# Design review: a 69-residue minibinder against a mannose-6-phosphate isomerase type II C-terminal domain-containing protein

The target is a mannose-6-phosphate isomerase type II C-terminal domain-containing protein from an unclassified member of Candidatus Bathyarchaeota; the sequence shown may be one domain of it.

Target sequence: MELTKTEKPWGHELLLGEWRGWRIKILHIAEGHRLSKQYHRAKVEYMFNLNDETWTFIQPFQVHRPAAREGDVTIVELSKGSDDDIVRLADDYGRIEAPAATYEIREDDSIQTSKEVPVHV

Starting binder sequence: EKFLARVRYRDSNGELVVEENPDPEPETEVYELDDGTKVYILRIEDFILEIRVKEIDGGVYEIEIEIVN

In silico complex, binder last:
Amino acid sequence: MELTKTEKPWGHELLLGEWRGWRIKILHIAEGHRLSKQYHRAKVEYMFNLNDETWTFIQPFQVHRPAAREGDVTIVELSKGSDDDIVRLADDYGRIEAPAATYEIREDDSIQTSKEVPVHV
Amino acid sequence: EKFLARVRYRDSNGELVVEENPDPEPETEVYELDDGTKVYILRIEDFILEIRVKEIDGGVYEIEIEIVN
Repeated sequence: MELTKTEKPWGHELLLGEWRGWRIKILHIAEGHRLSKQYHRAKVEYMFNLNDETWTFIQPFQVHRPAAREGDVTIVELSKGSDDDIVRLADDYGRIEAPAATYEIREDDSIQTSKEVPVHV
Repeated sequence: EKFLARVRYRDSNGELVVEENPDPEPETEVYELDDGTKVYILRIEDFILEIRVKEIDGGVYEIEIEIVN
């Protein structure tokens, strides 16, 4: 399968392929940049940060914001589910869409798994 | 310490689903080949993902990814 490169305001993505509903991408985040603060309604993601060799499992409705604070960051992303279910809560690049119909958004207060990874302030 | 997570969302039918996060961190193995290539082996659900990373020249990396059934 040929690689597909997509330019982003924070760097770029390389789509490597799909297998049994899993999509495999490489995210390259340029130093000083970060993705939007976001969650997905249905998409499940594993993000492996090659710089620090850490995994993050991201479930639906889990808020996350990958960032490159010092040096470029490379992430291998494995994801399953819809590509069009993203909700952006904050964006450095003005990609916040016009308000859609209100969705019920919950972080369950009994669960201690909501954190941004990696977090860049 | 490991903390079980419970997630609430609505499925495609609009029904509220509550699930525990049964695998918040996949099993991984890491080793390095003689030529400096790092190999990551990730066990995810029903397959294995092998990621091979080699620094070629000053911050340039060659990345090879293989799915193992």

The structures here are models, and the effects on binding were computed from them, not measured.

## Trial 1: Arg8→Glu/Asp46→Asn

The starting design was the first baseline. Binder residue Arg8 sat on the first strand and Asp46 in a loop. One mutation reversed a charge and the other removed one. The modelled placement of the baseline on the target was too uncertain to say what either residue touched.

With Arg8→Glu/Asp46→Asn in place, affinity for the target was predicted to stay put. The variant's placement was equally uncertain, so no contact explains the result. The baseline was kept.

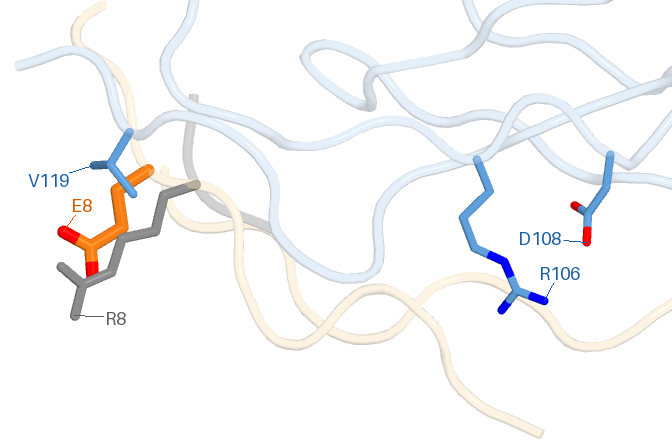
Close-up of Arg8→Glu, with the old side chain in gray, the new one in orange and target residues Arg106, Asp108 and Val119 in blue. Throughout, dashed lines are the polar contacts of just the one model drawn; the text goes by what most predictions agree on, which may be fewer bonds.

## Trial 2: Glu25→Asp

Glu25 lay in a binder loop between two prolines, Pro24 and Pro26. The mutation kept the negative charge and shortened the side chain. As the baseline had not changed, the old residue's contacts were still unknown.

It was the Glu25→Asp variant whose binding was assessed here, and that binding was predicted to be on par with the baseline's. No contacts could be assigned to Asp25 either. Keeping the charge may be why so little changed, but the models cannot confirm it. The mutation was not carried forward.

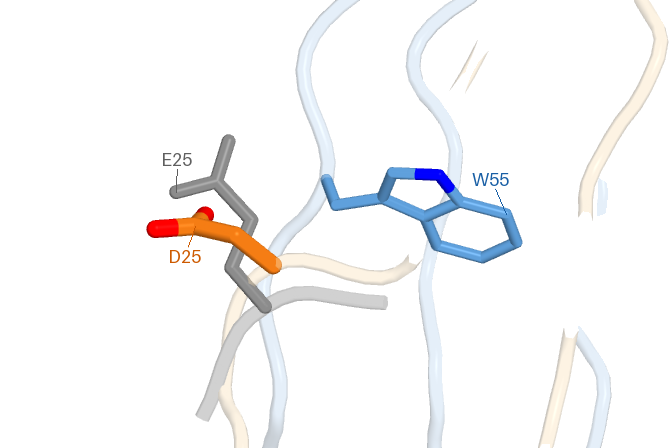
Close-up of Glu25→Asp, with target residue Trp55 drawn.

## Trial 3: Ile44→Val

Ile44 was on the binder's fourth strand. Valine is also hydrophobic and strand-friendly, but one carbon smaller. What Ile44 touched in the baseline could not be read from the model.

The Ile44→Val variant, set against the baseline, was predicted to be an equivalent binder of the target. The new contacts were as unclear as the old. The similarity of the two side chains fits the result, though this is only an inference. Isoleucine stayed.

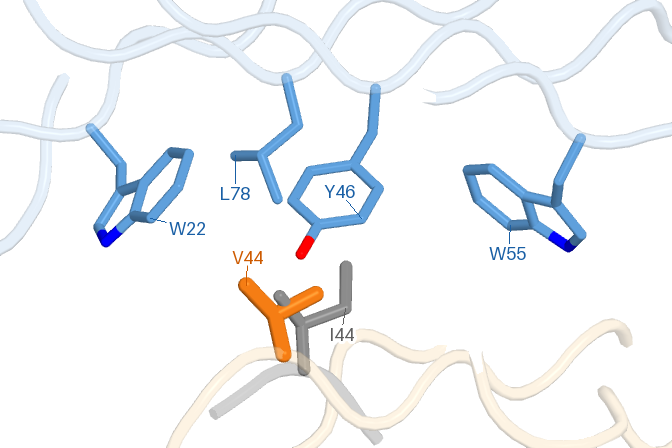
Close-up of Ile44→Val, with target residues Trp22, Tyr46, Trp55 and Leu78 drawn.

## Trial 4: Glu45→Lys/Asn69→Gln

Both residues were in loops, with Asn69 at the very end of the chain. Glu45→Lys swapped a negative charge for a positive one; Asn69→Gln lengthened a neutral polar side chain. Neither had a contact that could be assigned in the baseline.

On Glu45→Lys/Asn69→Gln, the prediction was that affinity for the target would be left as it was. The contacts of Lys45 and Gln69 could not be resolved, so they offer no reason, and the two mutations cannot be judged separately. The baseline stood.

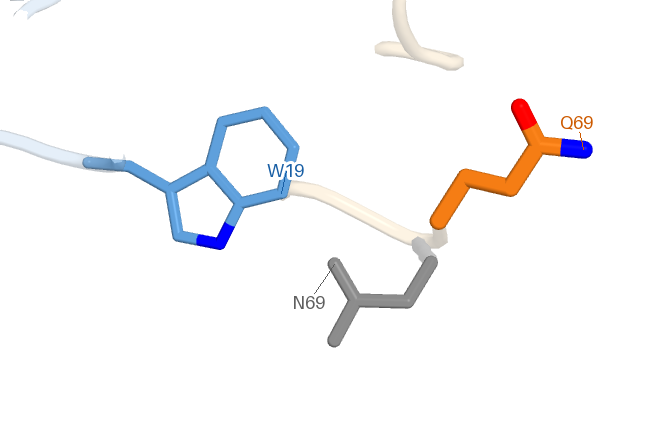
Close-up of Asn69→Gln, with target residue Trp19 drawn.

## Trial 5: Leu4→Tyr

Leu4 was in the loop near the start of the binder. The mutation replaced an aliphatic side chain with a larger aromatic one carrying a hydroxyl group. The old residue's surroundings on the target were unknown.

Once Leu4→Tyr was made, the modelled interaction with the target was preserved as in the baseline. Tyr4 had no contact that could be assigned, so the models do not show whether its ring or hydroxyl group met anything useful. Leucine was retained.

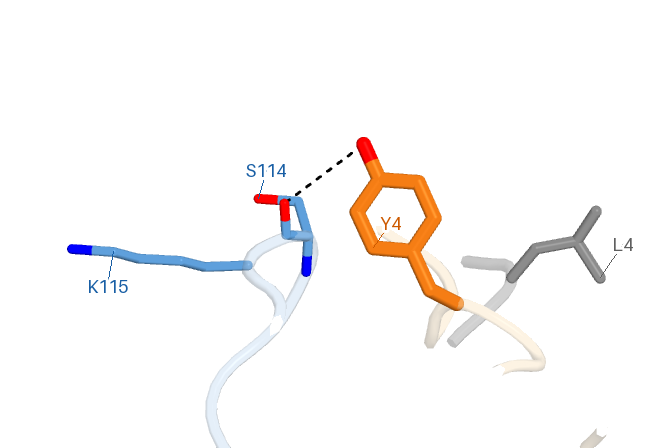
Close-up of Leu4→Tyr, with target residues Ser114 and Lys115 drawn.

## Trial 6: Phe3→Ile

Phe3 was in the same loop, one residue earlier. Isoleucine kept the hydrophobic character but gave up the aromatic ring. Again, no baseline contact could be assigned.

With Phe3→Ile, affinity for the target was again expected to stay put. The placement remained uncertain, and nothing in it accounts for the result. Phe3 was kept.

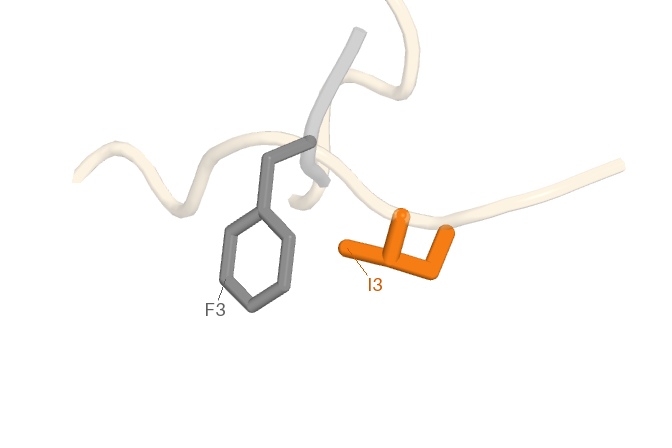
Close-up of Phe3→Ile, with the old binder laid onto the new pose and no target residue near enough to be drawn.

## Trial 7: Val30→Lys/Phe47→Val

Val30 was on the third strand and Phe47 on the fifth. One mutation put a positive charge in place of a small hydrophobic side chain; the other shrank an aromatic one to a branched aliphatic one. The baseline contacts of both were still unknown.

It was the Val30→Lys/Phe47→Val variant whose binding was assessed, and that binding was predicted to be stronger than the baseline's. The placement could now be read with confidence. Lys30 formed a salt bridge with the target's Glu53, and Val47 rested against Trp19 and Trp22. Opposite charges and a hydrophobic match are plausible reasons, but the two mutations were not separated. Both were carried forward into the new baseline.

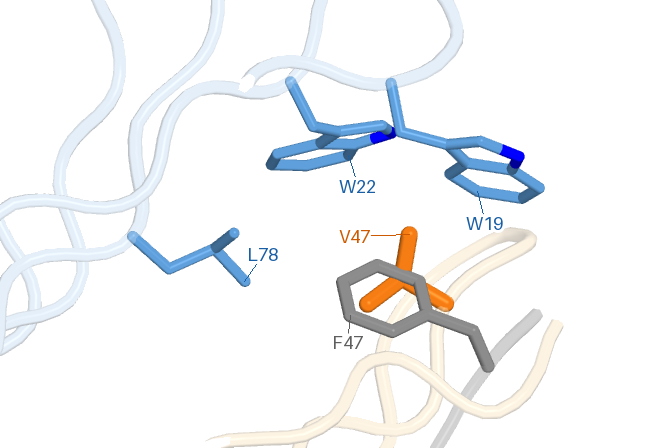
Close-up of Phe47→Val, with target residues Trp19, Trp22 and Leu78 drawn.

## Trial 8: Arg10→Ile/Asp23→Tyr/Tyr61→Phe

In the new baseline, Arg10 on the first strand and Tyr61 on the sixth had no lasting contact with the target. Asp23, in a loop, only grazed the target's Gln59. All three mutations made the binder less polar or more aromatic.

The Arg10→Ile/Asp23→Tyr/Tyr61→Phe variant, set against the baseline, was predicted to be an equivalent binder. Ile10 now lay against Tyr103 and Tyr23 against Val44, while Phe61 still touched nothing steadily. The binder had shifted, and its Asp46 gained a salt bridge with the target's Arg20. These extra contacts did not add up to a predicted gain, and the models do not show why. None of the three was kept.

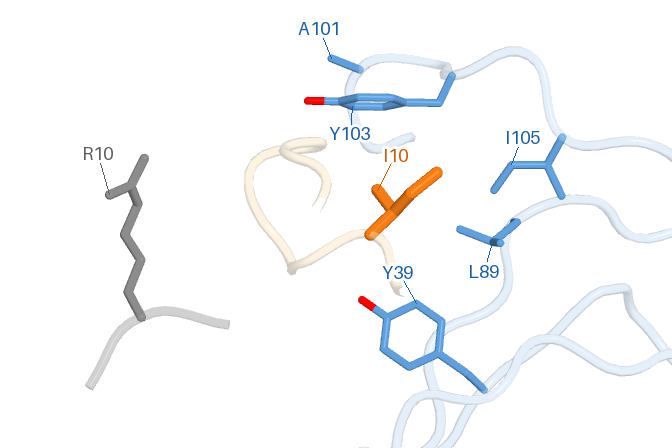
Close-up of Arg10→Ile, with the old binder laid onto the new pose and target residues Tyr39, Leu89, Ala101, Tyr103 and Ile105 drawn.

## Trial 9: Arg10→Ile/Ile44→Val/Glu45→Asp

Arg10 still had no lasting contact in the baseline. Ile44 lay against the target's Trp22 and Tyr46, and Glu45 against Trp22. The last two mutations each trimmed a side chain while keeping its character.

On Arg10→Ile/Ile44→Val/Glu45→Asp, the prediction was that affinity would be left as it was. The binder shifted; Val44 kept Tyr46 but gave up Trp22, Asp45 stayed against Trp22, and Ile10 found no steady partner. The conservative chemistry at positions 44 and 45 probably limited any effect. The baseline was unchanged.

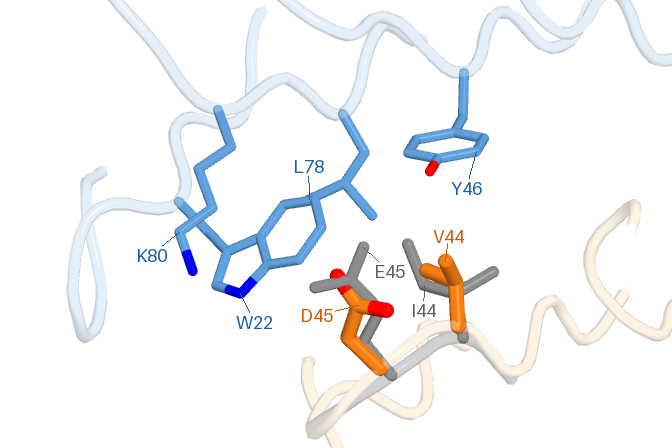
Close-up of Ile44→Val/Glu45→Asp, with target residues Trp22, Tyr46, Leu78 and Lys80 drawn.

## Trial 10: Arg6→Gln/Val7→Leu/Leu42→Glu

Leu42, on the fourth strand, lay against three target aromatics: Tyr46, Trp55 and Phe57. Val7, in a loop, rested on Phe61, and nearby Arg6 had only slight contact with Asp109, Ser110 and Ile111. The mutations removed a positive charge, enlarged a hydrophobic side chain and put a negative charge at position 42.

Once Arg6→Gln/Val7→Leu/Leu42→Glu was made, the interaction with the target was predicted to be undermined. The variant's placement was too uncertain to assign contacts. A charged side chain suits an aromatic patch poorly, which may have contributed, but the three changes came together and none can be blamed alone. All were dropped.

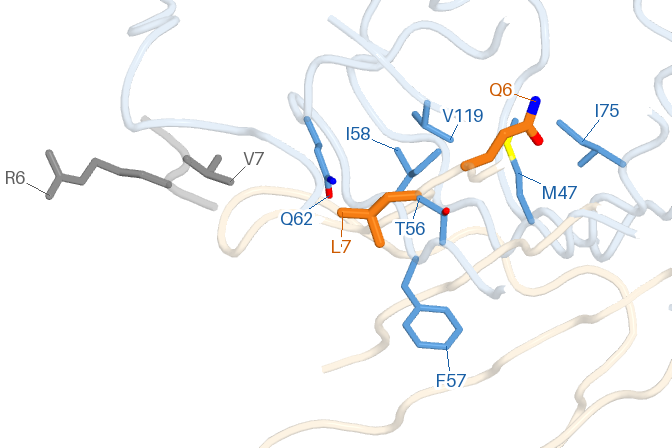
Close-up of Val7→Leu/Arg6→Gln, with the variant laid onto the earlier design's pose and target residues Met47, Thr56, Phe57, Ile58, Gln62, Ile75 and Val119 drawn.

## Trial 11: Leu4→Arg/Lys30→His/Leu42→Met

Leu4 had no lasting contact in the baseline, Lys30 held its salt bridge with Glu53, and Leu42 sat against Tyr46, Trp55 and Phe57. This time position 42 received another hydrophobic side chain.

With Leu4→Arg/Lys30→His/Leu42→Met, affinity was expected to stay put. Met42 kept all three aromatic neighbors. His30 lost the salt bridge and had no steady contact, and Arg4 only brushed Gln112. Elsewhere, the binder's Leu49 gained contact with Trp55, while Asp46 lost a hydrogen bond to Trp22. Such gains and losses may have balanced out. The baseline was kept.

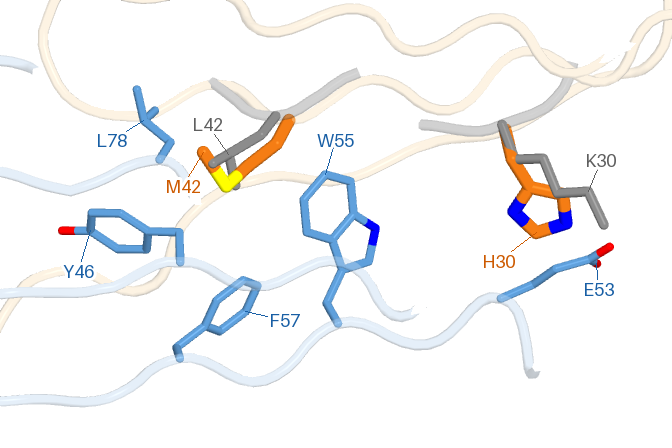
Close-up of Leu42→Met/Lys30→His, with target residues Tyr46, Glu53, Trp55, Phe57 and Leu78 drawn.

## Trial 12: Arg6→Ser

Arg6 was tested alone here. Its long, charged side chain had only marginal contact with Asp109, Ser110 and Ile111, and serine is small and neutral.

It was the Arg6→Ser variant whose binding was assessed, and that binding was predicted to be on par with the baseline's. Ser6 kept a faint contact with Ile111 only, and Asp46 lost its hydrogen bond to Trp22. Arg6 had touched little to begin with, which probably explains why removing its charge mattered so little. Arginine stayed.

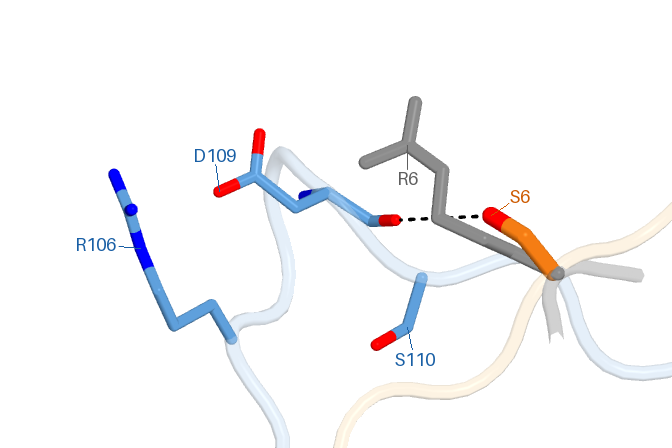
Close-up of Arg6→Ser, with target residues Arg106, Asp109 and Ser110 drawn.

## Trial 13: Glu25→Leu/Val68→Ile/Asn69→Gln

Glu25 made slight contact with the target's Phe57 and Asn69 with Trp19; Val68, on the sixth strand, had no lasting contact. The mutations made position 25 hydrophobic and enlarged the other two side chains.

The Glu25→Leu/Val68→Ile/Asn69→Gln variant, set against the baseline, was predicted to be a weaker binder of the target. Leu25 did reach Trp55, and the backbone of Gln69 formed a hydrogen bond to Trp19. But the binder shifted: Val7 lost Phe61, Pro26 exchanged Phe57 for Trp55, and Thr28 turned from resting on Trp55 to resting on Phe48, with a hydrogen bond to Trp55. The new contacts may not have repaid the disturbance. Nothing was carried forward.

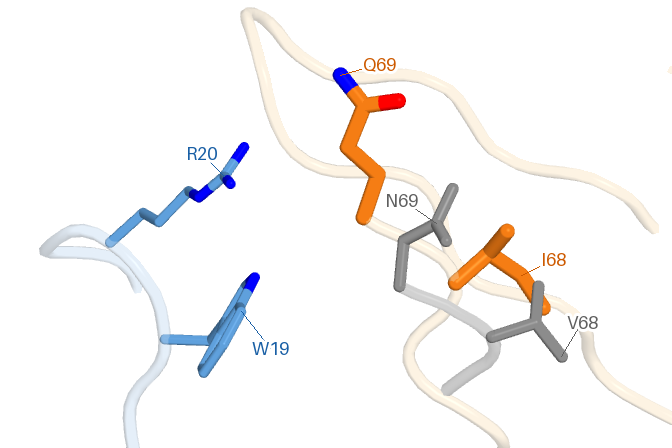
Close-up of Asn69→Gln/Val68→Ile, with the old binder laid onto the new pose and target residues Trp19 and Arg20 drawn.

## Trial 14: Ala5→Gly/Asp46→Asn/Tyr61→Phe

Ala5, in the first loop, only skimmed Ile111. Asp46 had its hydrogen bond to Trp22, and Tyr61 had no lasting contact. The mutations removed a methyl group, a charge and a hydroxyl group.

On Ala5→Gly/Asp46→Asn/Tyr61→Phe, the prediction was improved affinity for the target. None of the new side chains explains it directly: Gly5 grazed Pro60, and Asn46 and Phe61 had no steady contact. The binder shifted, however, moving Val7 from Phe61 to Ala42, Lys43 and Val44, and taking Arg8 away from the like-charged Arg106. Relief of that repulsion may have helped. The credit cannot be divided, and all three mutations joined the baseline.

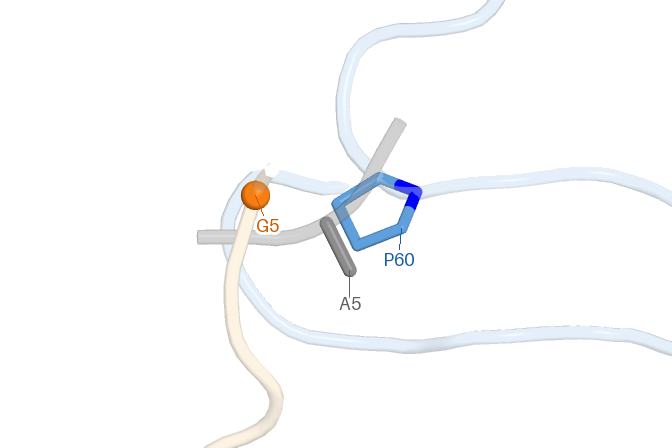
Close-up of Ala5→Gly, with the old binder laid onto the new pose and target residue Pro60 drawn.

## Trial 15: Tyr40→Leu

Tyr40, on the fourth strand, lay against the target's Phe48 and Glu53 and also formed a hydrogen bond to Glu53. Leucine could replace the hydrophobic part of that contact but not the hydrogen bond.

Once Tyr40→Leu was made, the interaction with the target was predicted to be severely undermined. Leu40 lay against Phe48, Trp55 and Val76, but the binder took up a different placement. Losing the polar link to Glu53 is the likeliest reason, as hydrophobic contact was still present. Tyrosine was kept.

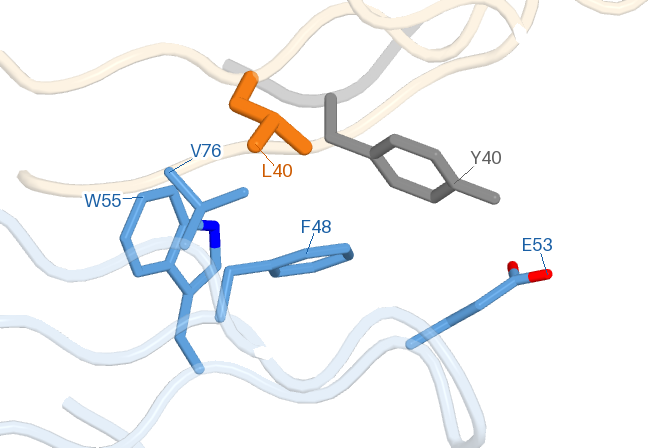
Close-up of Tyr40→Leu, with target residues Phe48, Glu53, Trp55 and Val76 drawn.

## Trial 16: Lys30→His

Lys30 on the third strand still had its salt bridge with Glu53. Histidine is shorter and less reliably charged. This mutation had been tried before only in company, on an earlier baseline.

With Lys30→His alone, affinity for the target was predicted to increase by a large margin. His30 itself had no steady contact, and the salt bridge was gone. Elsewhere, Leu4 settled against Phe61, and Glu45 gained contact with Trp22 and a salt bridge with Lys80. Val7 lost Ala42 and Lys43, and Arg8 lost a salt bridge with Asp85. The rearrangement may have favored binding, but the contacts do not fully explain so large an effect. His30 was carried forward.

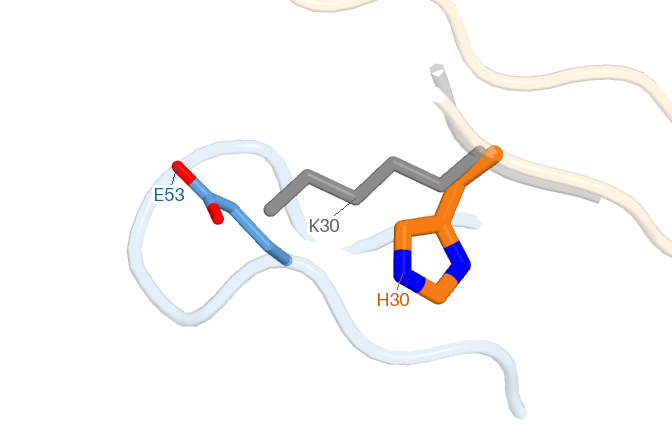
Close-up of Lys30→His, with target residue Glu53 drawn.

## Trial 17: Glu25→Phe/Gly59→Asp/Val60→Ile

Glu25 still had only slight contact with Phe57. Gly59, in a loop, and Val60, on the sixth strand, had no lasting contact. The mutations added a large aromatic ring, a negative charge and a slightly bigger aliphatic side chain.

It was the Glu25→Phe/Gly59→Asp/Val60→Ile variant whose binding was assessed, and that binding was predicted to be far weaker than the baseline's. The placement became too uncertain to assign contacts, so the cause is unresolved and cannot be pinned on any one mutation. The baseline from trial 16 remained.

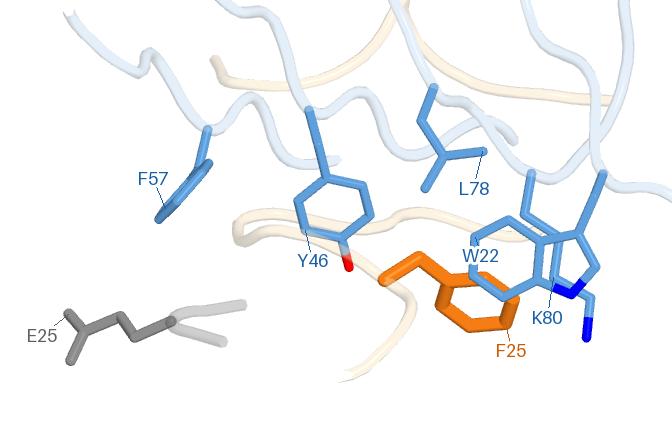
Close-up of Glu25→Phe, with the variant laid onto the earlier design's pose and target residues Trp22, Tyr46, Phe57, Leu78 and Lys80 drawn.

## The final design

The best design overall was the trial 16 variant, predicted to bind far more strongly than the start. It carries Ala5→Gly, Val30→His, Asp46→Asn, Phe47→Val and Tyr61→Phe.

Final binder sequence: EKFLGRVRYRDSNGELVVEENPDPEPETEHYELDDGTKVYILRIENVILEIRVKEIDGGVFEIEIEIVN

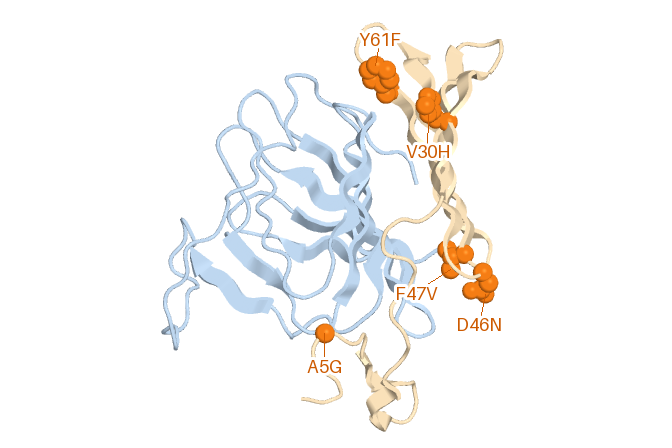
The whole final complex, with the target in pale blue, the binder in pale orange and the side chains that differ from the start as orange spheres.

## What this target wants from a binder

The predictions favor a hydrophobic binder face, edged with a few well-placed polar groups, against the target's aromatic strands. In the final model, Leu42, Ile44, Val47, Leu49, Ile51, Ile65 and Ile67 cover a surface that includes Trp19, Trp22, Tyr46, Phe48, Trp55 and Phe57. Aliphatic side chains suit these positions. Methionine at 42 and valine at 44 were tolerated, though methionine was tried only in company. A charge at 42 is best avoided, with the caution that glutamate there was never tested alone.

Position 40 gives the clearest lesson: keep tyrosine, which combines hydrophobic contact with a hydrogen bond to Glu53. In the final model, Lys38 also forms a salt bridge with Glu53, while Glu45 and Glu19 pair with Lys80. Acidic side chains therefore suit the Lys80 side, and a basic one suits Glu53. Position 30 does not need to supply that basic group; histidine was predicted to be much better than lysine once the trial 14 mutations were present.

Position 6 appears permissive. Larger hydrophobic side chains at position 25 are a risk, since leucine and phenylalanine both appeared in weaker combinations, though neither was isolated. New contacts alone are a poor guide: several variants gained them without any predicted benefit.